A phenylalanine, set beside a tyrosine on a helix of golden hamster uteroglobin, is the most distinctive residue of the site considered here. The binder is a nanobody, numbered sequentially along its chain.

Target: DTCPGFFQVLEFLFMGSESSYEAALKFYNPGSDLQDSGTQLKKLVDTLPQKTRMNIMKLSEIILTSPLCNQDLSV

Starting nanobody: EVQLVESGGGLVQPGRSLTLSCAASGFTSSTGFMGWYRQAPGKQRELVAAILNGMINYADSVKGRFTISRDNAKNSIYLQMNSLRPEDTALYYCARDALDEDGYPYLVWGQGTQVTVSS

Computed backbone of the complex, before any changes:
């Protein structure tokens, strides 16, 4: 199963502010190197048009609710 | 124009409770980050509690004592603070994501409400 927190982190990445994304990452205690990498990714994502960011979230939802995602491929 | 207005701060004795409120106006969406931060004298501002789309997280120092909640009908978020300690003394800020005219999110801050826990 997909961690519900992972999808929520994606929402912060694409639909939240830089400050809120950084705060969300800190709840997972990632360390400074991973935090800095996440911040750099957020800065790049924020250069995308709003419609593009919304469509990526719609695509992510389609994937997460797909039967293919629910198949536990590690079996 | 978007605004956040905090209220509910005050002077209280250790062990008592306070409820902070944050009223929002001018926001066009009810989604996105909402949270409470605090800044004690001489210290950096720290995140205390946050909500994003069903995820609620707390700083370790307040877990079990503080509860964040929201009331969408009143466009408000709250921080219930129980078992207050002197180290909870700080200026408490509400923060919430807003969207600019191009649809990009940015964090809006309130002016803060002072909580002082002292005998």
């Amino acid at each position: 199963d997909t961690c519900p927190g992972f999808f929520q982190v994606l929402e912060f990445l694409f639909m939240g502010s830089e400050s809120s994304y950084e705060a969300a990452l800190k709840f997972y205690n990632p360390g400074s190197d991973l935090q800095d990498s996440g911040t750099q990714l957020k800065k790049l994502v924020d250069t995308l048009p709003q419609k593009t960011r919304m469509n990526i979230m719609k695509l992510s939802e389609i994937i997460l609710t797909s039967p293919l995602c629910n198949q536990d491929l590690s079996v | 124009e978007v605004q956040l207005v905090e209220s509910g701060g005050g002077l209280v004795q250790p062990g008592r409770s306070l409820t902070l409120s944050c009223a929002a106006s001018g926001f066009t969406s009810s989604t996105g980050f909402m949270g409470w931060y605090r800044q004690a004298p001489g210290k950096q501002r720290e995140l205390v509690a946050a909500i994003l789309n069903g995820m609620i997280n707390y700083a370790d120092s307040v877990k079990g004592r503080f509860t964040i909640s929201r009331d969408n009908a009143k466009n408000s978020i709250y921080l219930q603070m129980n078992s207050l300690r002197p180290e909870d003394t700080a200026l408490y800020y509400c923060a919430r994501d807003a969207l600019d005219e191009d649809g990009y999110p940015y964090l809006v801050w309130g002016q803060g409400t002072q909580v002082t826990v002292s005998s």

Every structure is modeled, and every verdict on binding is a prediction drawn from those models, not a measurement. Each round mutates the template, meaning the best design so far.

Round 1 makes G32R in CDR1 and P105W in CDR3. The starting nanobody has no reliable pose, so the old contacts are unknown. The pair is likely a setback. The variant cannot be placed either, leaving the cause open.

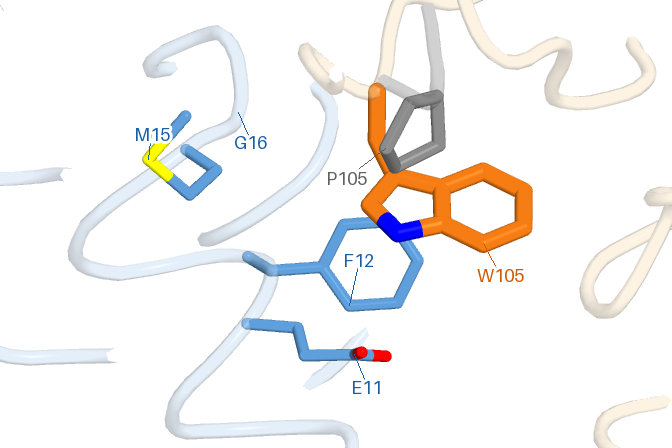
P105W near target Glu11, Phe12 and Met15, with the old binder overlaid on the new pose (old side chain gray, new orange, target residues blue). Only one of the repeated predictions is pictured each time, with dashes for its possible hydrogen bonds; the text follows the consensus of the predictions, so the two can differ.

Round 2 tries G54N in CDR2 with Y106P and L107F in CDR3, again without known contacts. With these in place, the nanobody is predicted to bind about as before. Its pose stays uncertain, and the template stands.

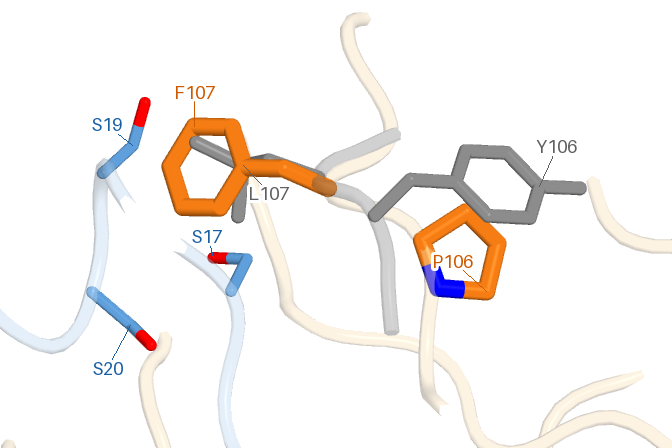
L107F and Y106P near target Ser17, Ser19 and Ser20.

Round 3 pairs N57R in CDR2 with Y106V, neither old residue having a known partner. The predicted effect on binding is a slight improvement, and both are kept. A pose emerges in which Arg57 lies against target Phe27 and Val106 grazes target Ser17. Arginine's long, flat-tipped side chain may suit the ring, though either mutation could be responsible.

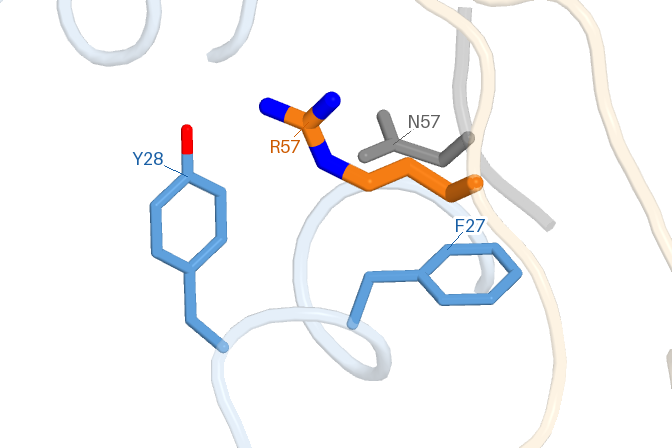
N57R near target Phe27 and Tyr28.

Round 4 makes F33Y, D97T and P105W. Phe33 rests on target Phe12, Ser20 and Ala23, Asp97 hydrogen-bonds to target Ser17 and Ser20, and Pro105 covers target Met15 through Ser17. This variant is flagged as probably tighter than the template, and replaces it.

The pose shifts. Tyr33 reaches target Phe27, and Thr97 sits against target Phe12 and Ser20. Trp105 contacts target Glu11 and Phe12, hydrogen-bonds to that glutamate, and pairs backbones with target Met15 and Ser17. Binder Leu52 gains target Tyr28, while binder Thr31 and Leu47 lose contacts. Better burial of the two target phenylalanines plausibly helps, but the credit cannot be divided.

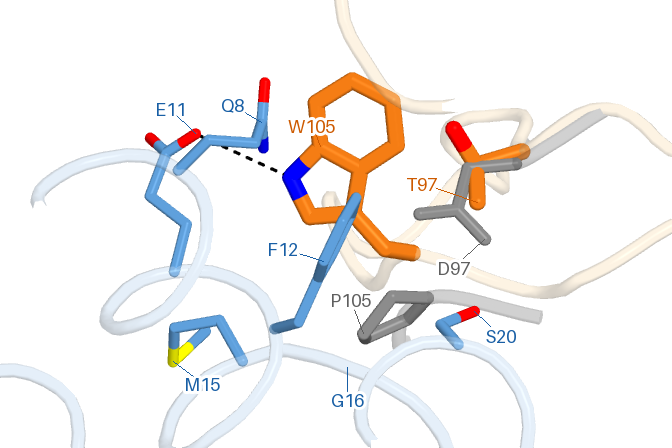
P105W and D97T near target Glu11, Phe12 and Ser20, with the old binder overlaid on the new pose.

Round 5 tries G32R, A98S and D100L. Only Gly32 has a steady contact, a hydrogen bond from its backbone to target Gln8. The trio is likely a large setback. No dependable pose remains to show why.

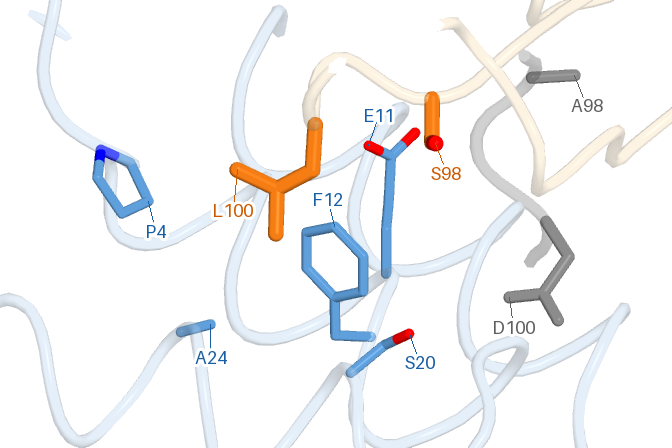
D100L and A98S with target Glu11, Phe12 and Ser20, old binder overlaid.

Round 6 combines G32R with M34E and E101S, the latter two replacing residues without steady contacts. Once mutated, the nanobody is expected to bind slightly more loosely. Yet Arg32 hydrogen-bonds to target Gln8 and forms a salt bridge with target Glu11, while binder Tyr104 trades target Gly16 for Gln50 and Arg53. These added contacts do not explain the decline.

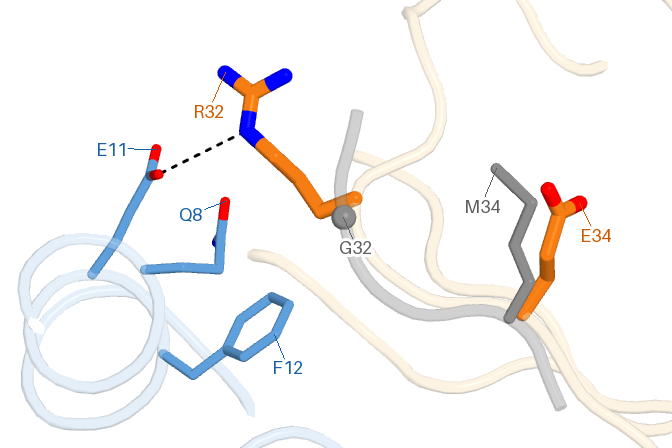
G32R and M34E with target Gln8, Glu11 and Phe12.

Round 7 makes R57W, G103I, Y104L and V106L. Arg57 leans on target Phe27 and Tyr104 on target Met15 and Gly16, while the other two only brush the surface. The predicted effect is to reduce binding sharply. The pose becomes unreliable, and no single mutation can be blamed.

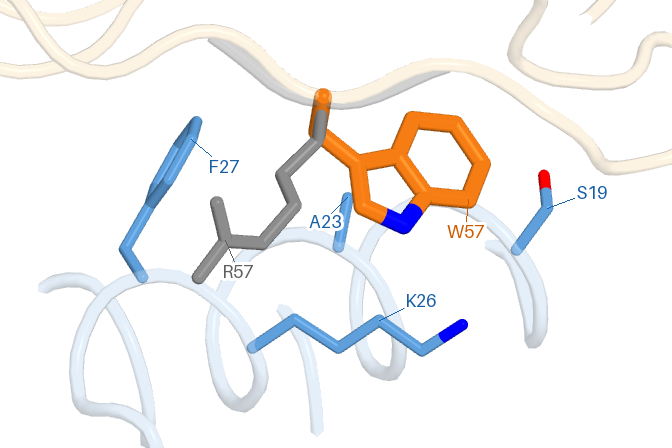
R57W with target Ala23, Lys26 and Phe27, old binder overlaid.

Round 8 introduces T31Y, A50L, Y104I and W105Y. Thr31 grazes target Gln8, Ala50 meets target Phe27, and Tyr104 and Trp105 hold the stretch around target Met15. The set is flagged as probably far looser than the template. It has no trustworthy pose; perhaps leucine crowds the ring, or CDR3 loses its fit.

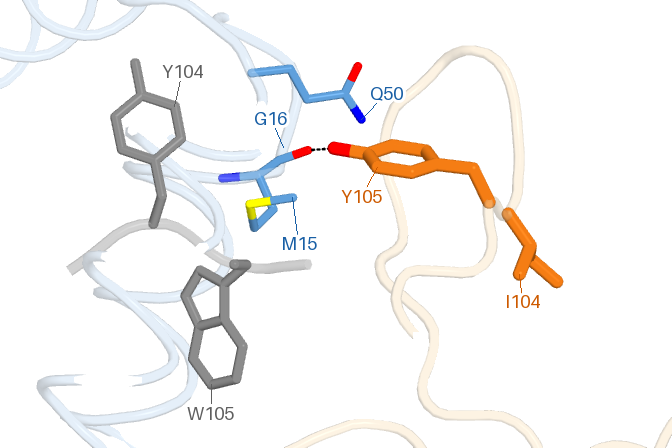
W105Y and Y104I with target Met15, Gly16 and Gln50, old binder overlaid.

Round 9 tries Y33F, A98S and L107F. Tyr33 touches target Phe12, Ala23 and Phe27, and Ala98 has no steady partner. Leu107 rests on target Ser19, its backbone hydrogen-bonded to target Ser20. The trio is likely a slight improvement, and is carried forward. Phe107 gives up that bond but spreads across target Ser19, Ser20 and Ala23, which may offset Phe33 losing target Phe27.

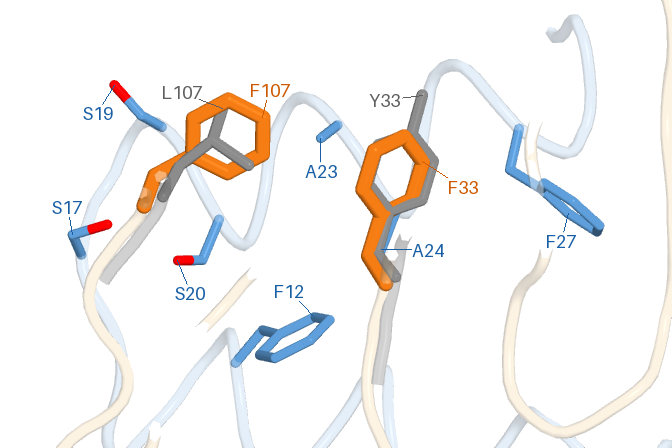
L107F and Y33F near target Phe12, Ser20, Ala23 and Phe27.

Round 10 makes the reversions F33Y and F107L, replacing the two rings that share target Ala23, and adds M34E and D100L at positions without steady contacts. With these adopted, the nanobody is predicted to bind more tightly, and it becomes the template.

Tyr33 and Leu107 recover their earlier contacts, and binder Arg57 and Tyr104 gain hydrogen bonds to the backbones of target Phe27 and Ser17, respectively. This design differs from that of round 4 only in Glu34, Ser98 and Leu100. None steadily touches the target, so any benefit is probably indirect, perhaps through loop shape.

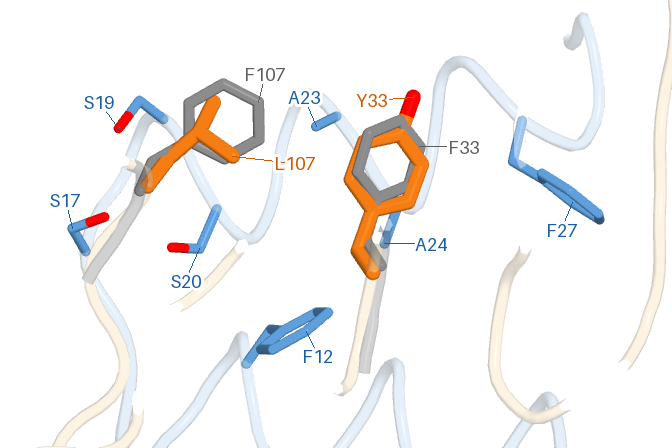
F107L and F33Y near target Phe12, Ser19, Ser20 and Phe27.

Round 11 brings M55T, G103W and Y104L. Met55 lies on target Phe27, Gly103 skims target Met15, and Tyr104 covers target Met15 through Ser17, hydrogen-bonding to the backbone there. The computed effect on binding is a large reduction. No clear pose survives, possibly because leucine lacks tyrosine's ring and hydroxyl, or because the loop needs glycine's flexibility.

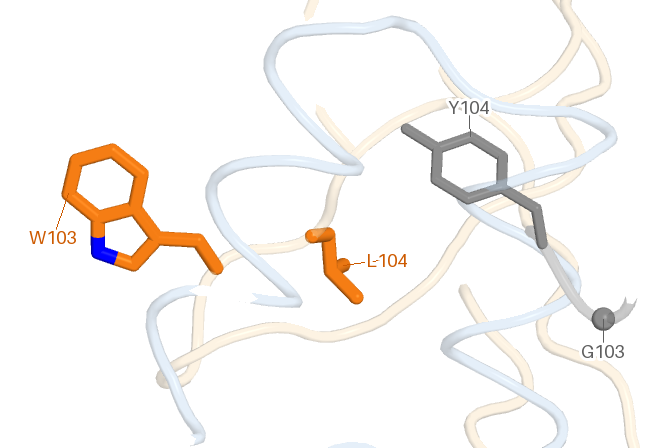
Y104L and G103W, with no target residue near enough to draw.

Round 12 makes R57T and Y104I. Arg57 contacts target Phe27 and Asn29 and hydrogen-bonds to the former's backbone, as Tyr104 does to the backbones of target Gly16 and Ser17. The pair is flagged as probably looser than the template. Thr57 still meets target Phe27, and Ile104 target Met15 and Gly16, but those hydrogen bonds are gone. Packing alone seems an incomplete substitute.

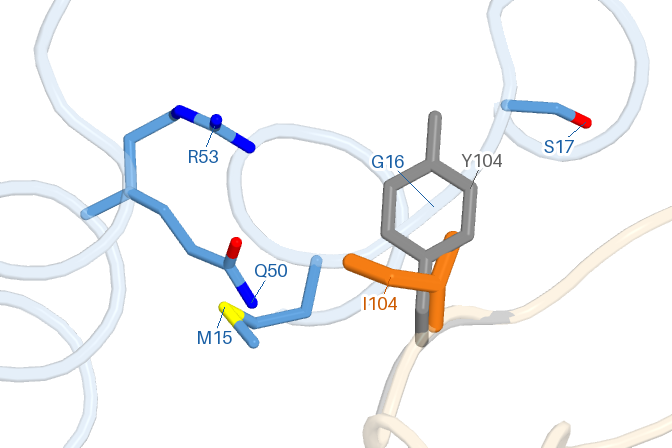
Y104I near target Met15, Gly16 and Ser17.

Round 13 tries G32K, Y33F and V106P. Gly32 now grazes target Gln8 and Phe12, Tyr33 spans target Phe12, Ala23 and Phe27, and Val106 brushes target Ser17 and Ser20. The combination is likely a major setback. The model gives no firm pose, though proline might distort the backbone pairing made by binder Trp105 next door.

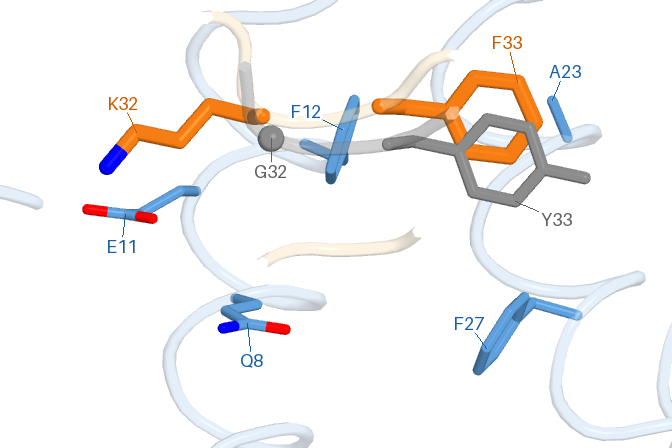
Y33F and G32K near target Gln8, Phe12 and Phe27.

Round 14 introduces T97L, Y104W and V106S. Thr97 sits against target Phe12 and Ser20, Tyr104 holds the target loop at Gly16 and Ser17, and Val106 makes only glancing contact. So changed, the nanobody is expected to bind far more loosely. It cannot be placed reliably; the larger side chains at 97 and 104 may not fit.

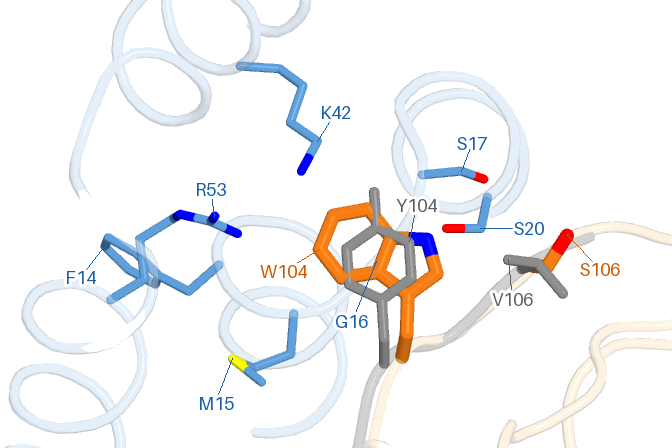
Y104W and V106S with target Met15, Gly16, Ser17 and Ser20.

Round 15 pairs R57M with T97L, altering the binder's contacts with target Phe27 and Phe12, respectively. The predicted result is a steep drop in binding. Again no credible pose emerges. Both variants carrying Leu97 fare badly, suggesting limited room there, although neither isolates it.

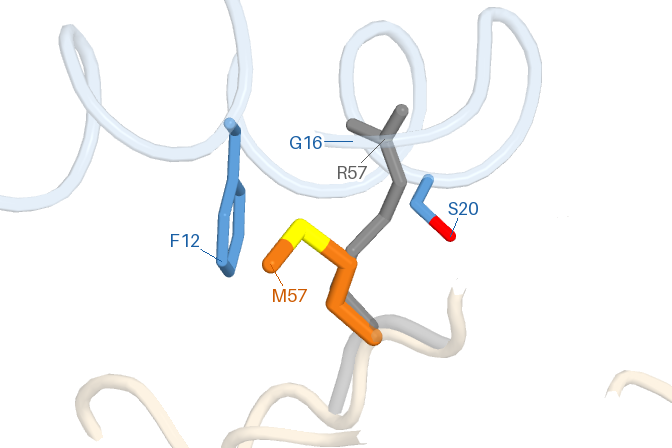
R57M with target Phe12, Gly16 and Ser20, old binder overlaid.

Round 16 makes Y33F, L52I, R57N and V106Y. The first three old residues all touch target Phe27, Leu52 also reaches target Gln8 and Tyr28, and Val106 skims the surface. This set is flagged as probably looser than the template. Phe33 loses target Phe27, Ile52 exchanges target Tyr28 for Ala24, and Asn57 keeps the backbone hydrogen bond but loses target Asn29. Tyr106 still only grazes. Thinner coverage of the target's adjacent rings is a plausible cause.

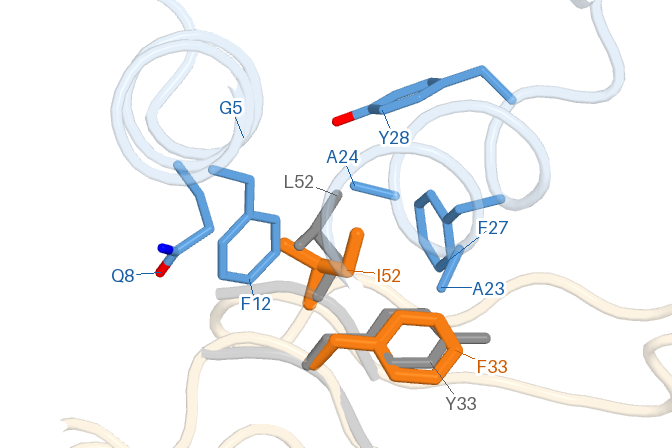
L52I and Y33F near target Gln8, Phe12, Phe27 and Tyr28.

Round 17 tries A50Y, Y104S and W105K. Ala50 abuts target Phe27, while the two CDR3 aromatics together cover target Glu11, Phe12 and Met15 through Ser17. The trio is likely a severe setback. The pose is no longer dependable, perhaps because serine and lysine cannot replace broad rings, or because tyrosine overfills position 50.

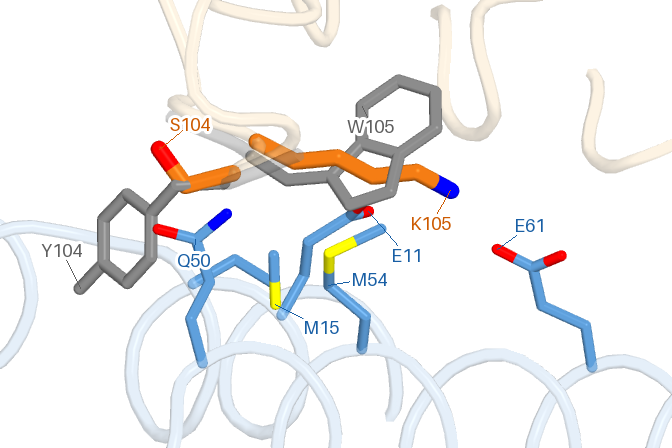
W105K and Y104S with target Glu11, Met15 and Gln50, old binder overlaid.

Round 18 combines G32K, R57N and T97D. Gly32 lightly touches target Gln8 and Phe12, Arg57 holds target Phe27 and Asn29, and Thr97 meets target Phe12 and Ser20. With these mutations, the nanobody is predicted to bind much more loosely. Lys32 rests on target Gln8 and Asn57 retains target Phe27, but Asp97 hardly reaches target Phe12. Binder Tyr33 also loses target Phe27, and Tyr104 its hydrogen bond to target Ser17. A charge beside a nonpolar ring may be costly enough to unsettle its neighbors.

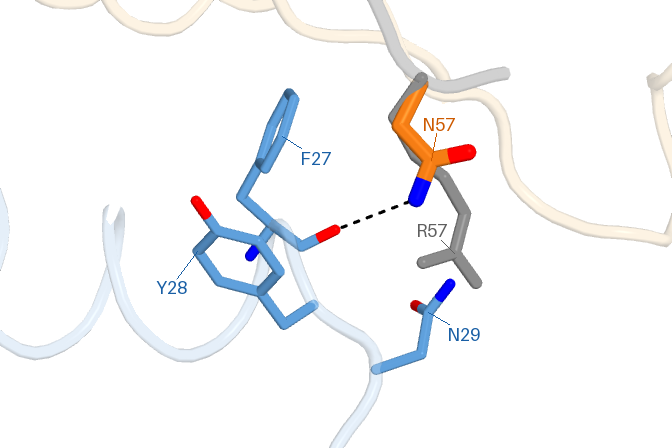
R57N near target Phe27, Tyr28 and Asn29.

The best design overall is the template from round 10, carrying F33Y, M34E, N57R, D97T, A98S, D100L, P105W and Y106V. It is predicted to bind far better than the start, with moderate confidence in the modeled interface.

Final nanobody: EVQLVESGGGLVQPGRSLTLSCAASGFTSSTGYEGWYRQAPGKQRELVAAILNGMIRYADSVKGRFTISRDNAKNSIYLQMNSLRPEDTALYYCARTSLLEDGYWVLVWGQGTQVTVSS

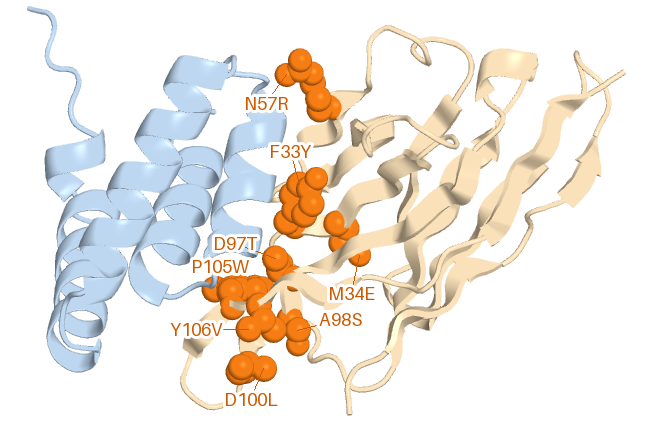
The final complex, with the target pale blue, the binder pale orange, and side chains that differ from the start as orange spheres.

The predictions favor a binder that covers target Phe12 and Phe27 and hydrogen-bonds to the nearby target backbone. Around target Phe27, that means a small Ala50, nonpolar Leu52 and Met55, and an Arg57 that both packs and donates a hydrogen bond. Binder Tyr33 bridges the two phenylalanines, although Phe33 appears in one slightly improved design. In CDR3, the models prefer a compact, uncharged Thr97, Tyr104 along target Met15 through Ser17, and Trp105 against target Glu11 and Phe12, with leucine or phenylalanine at 107.

The predictions disfavor replacing binder Tyr104, putting leucine or aspartate at 97, enlarging positions 50 or 103, and placing arginine or lysine at 32. Each of these preferences is inferred from mutations made in combination, so none is established on its own.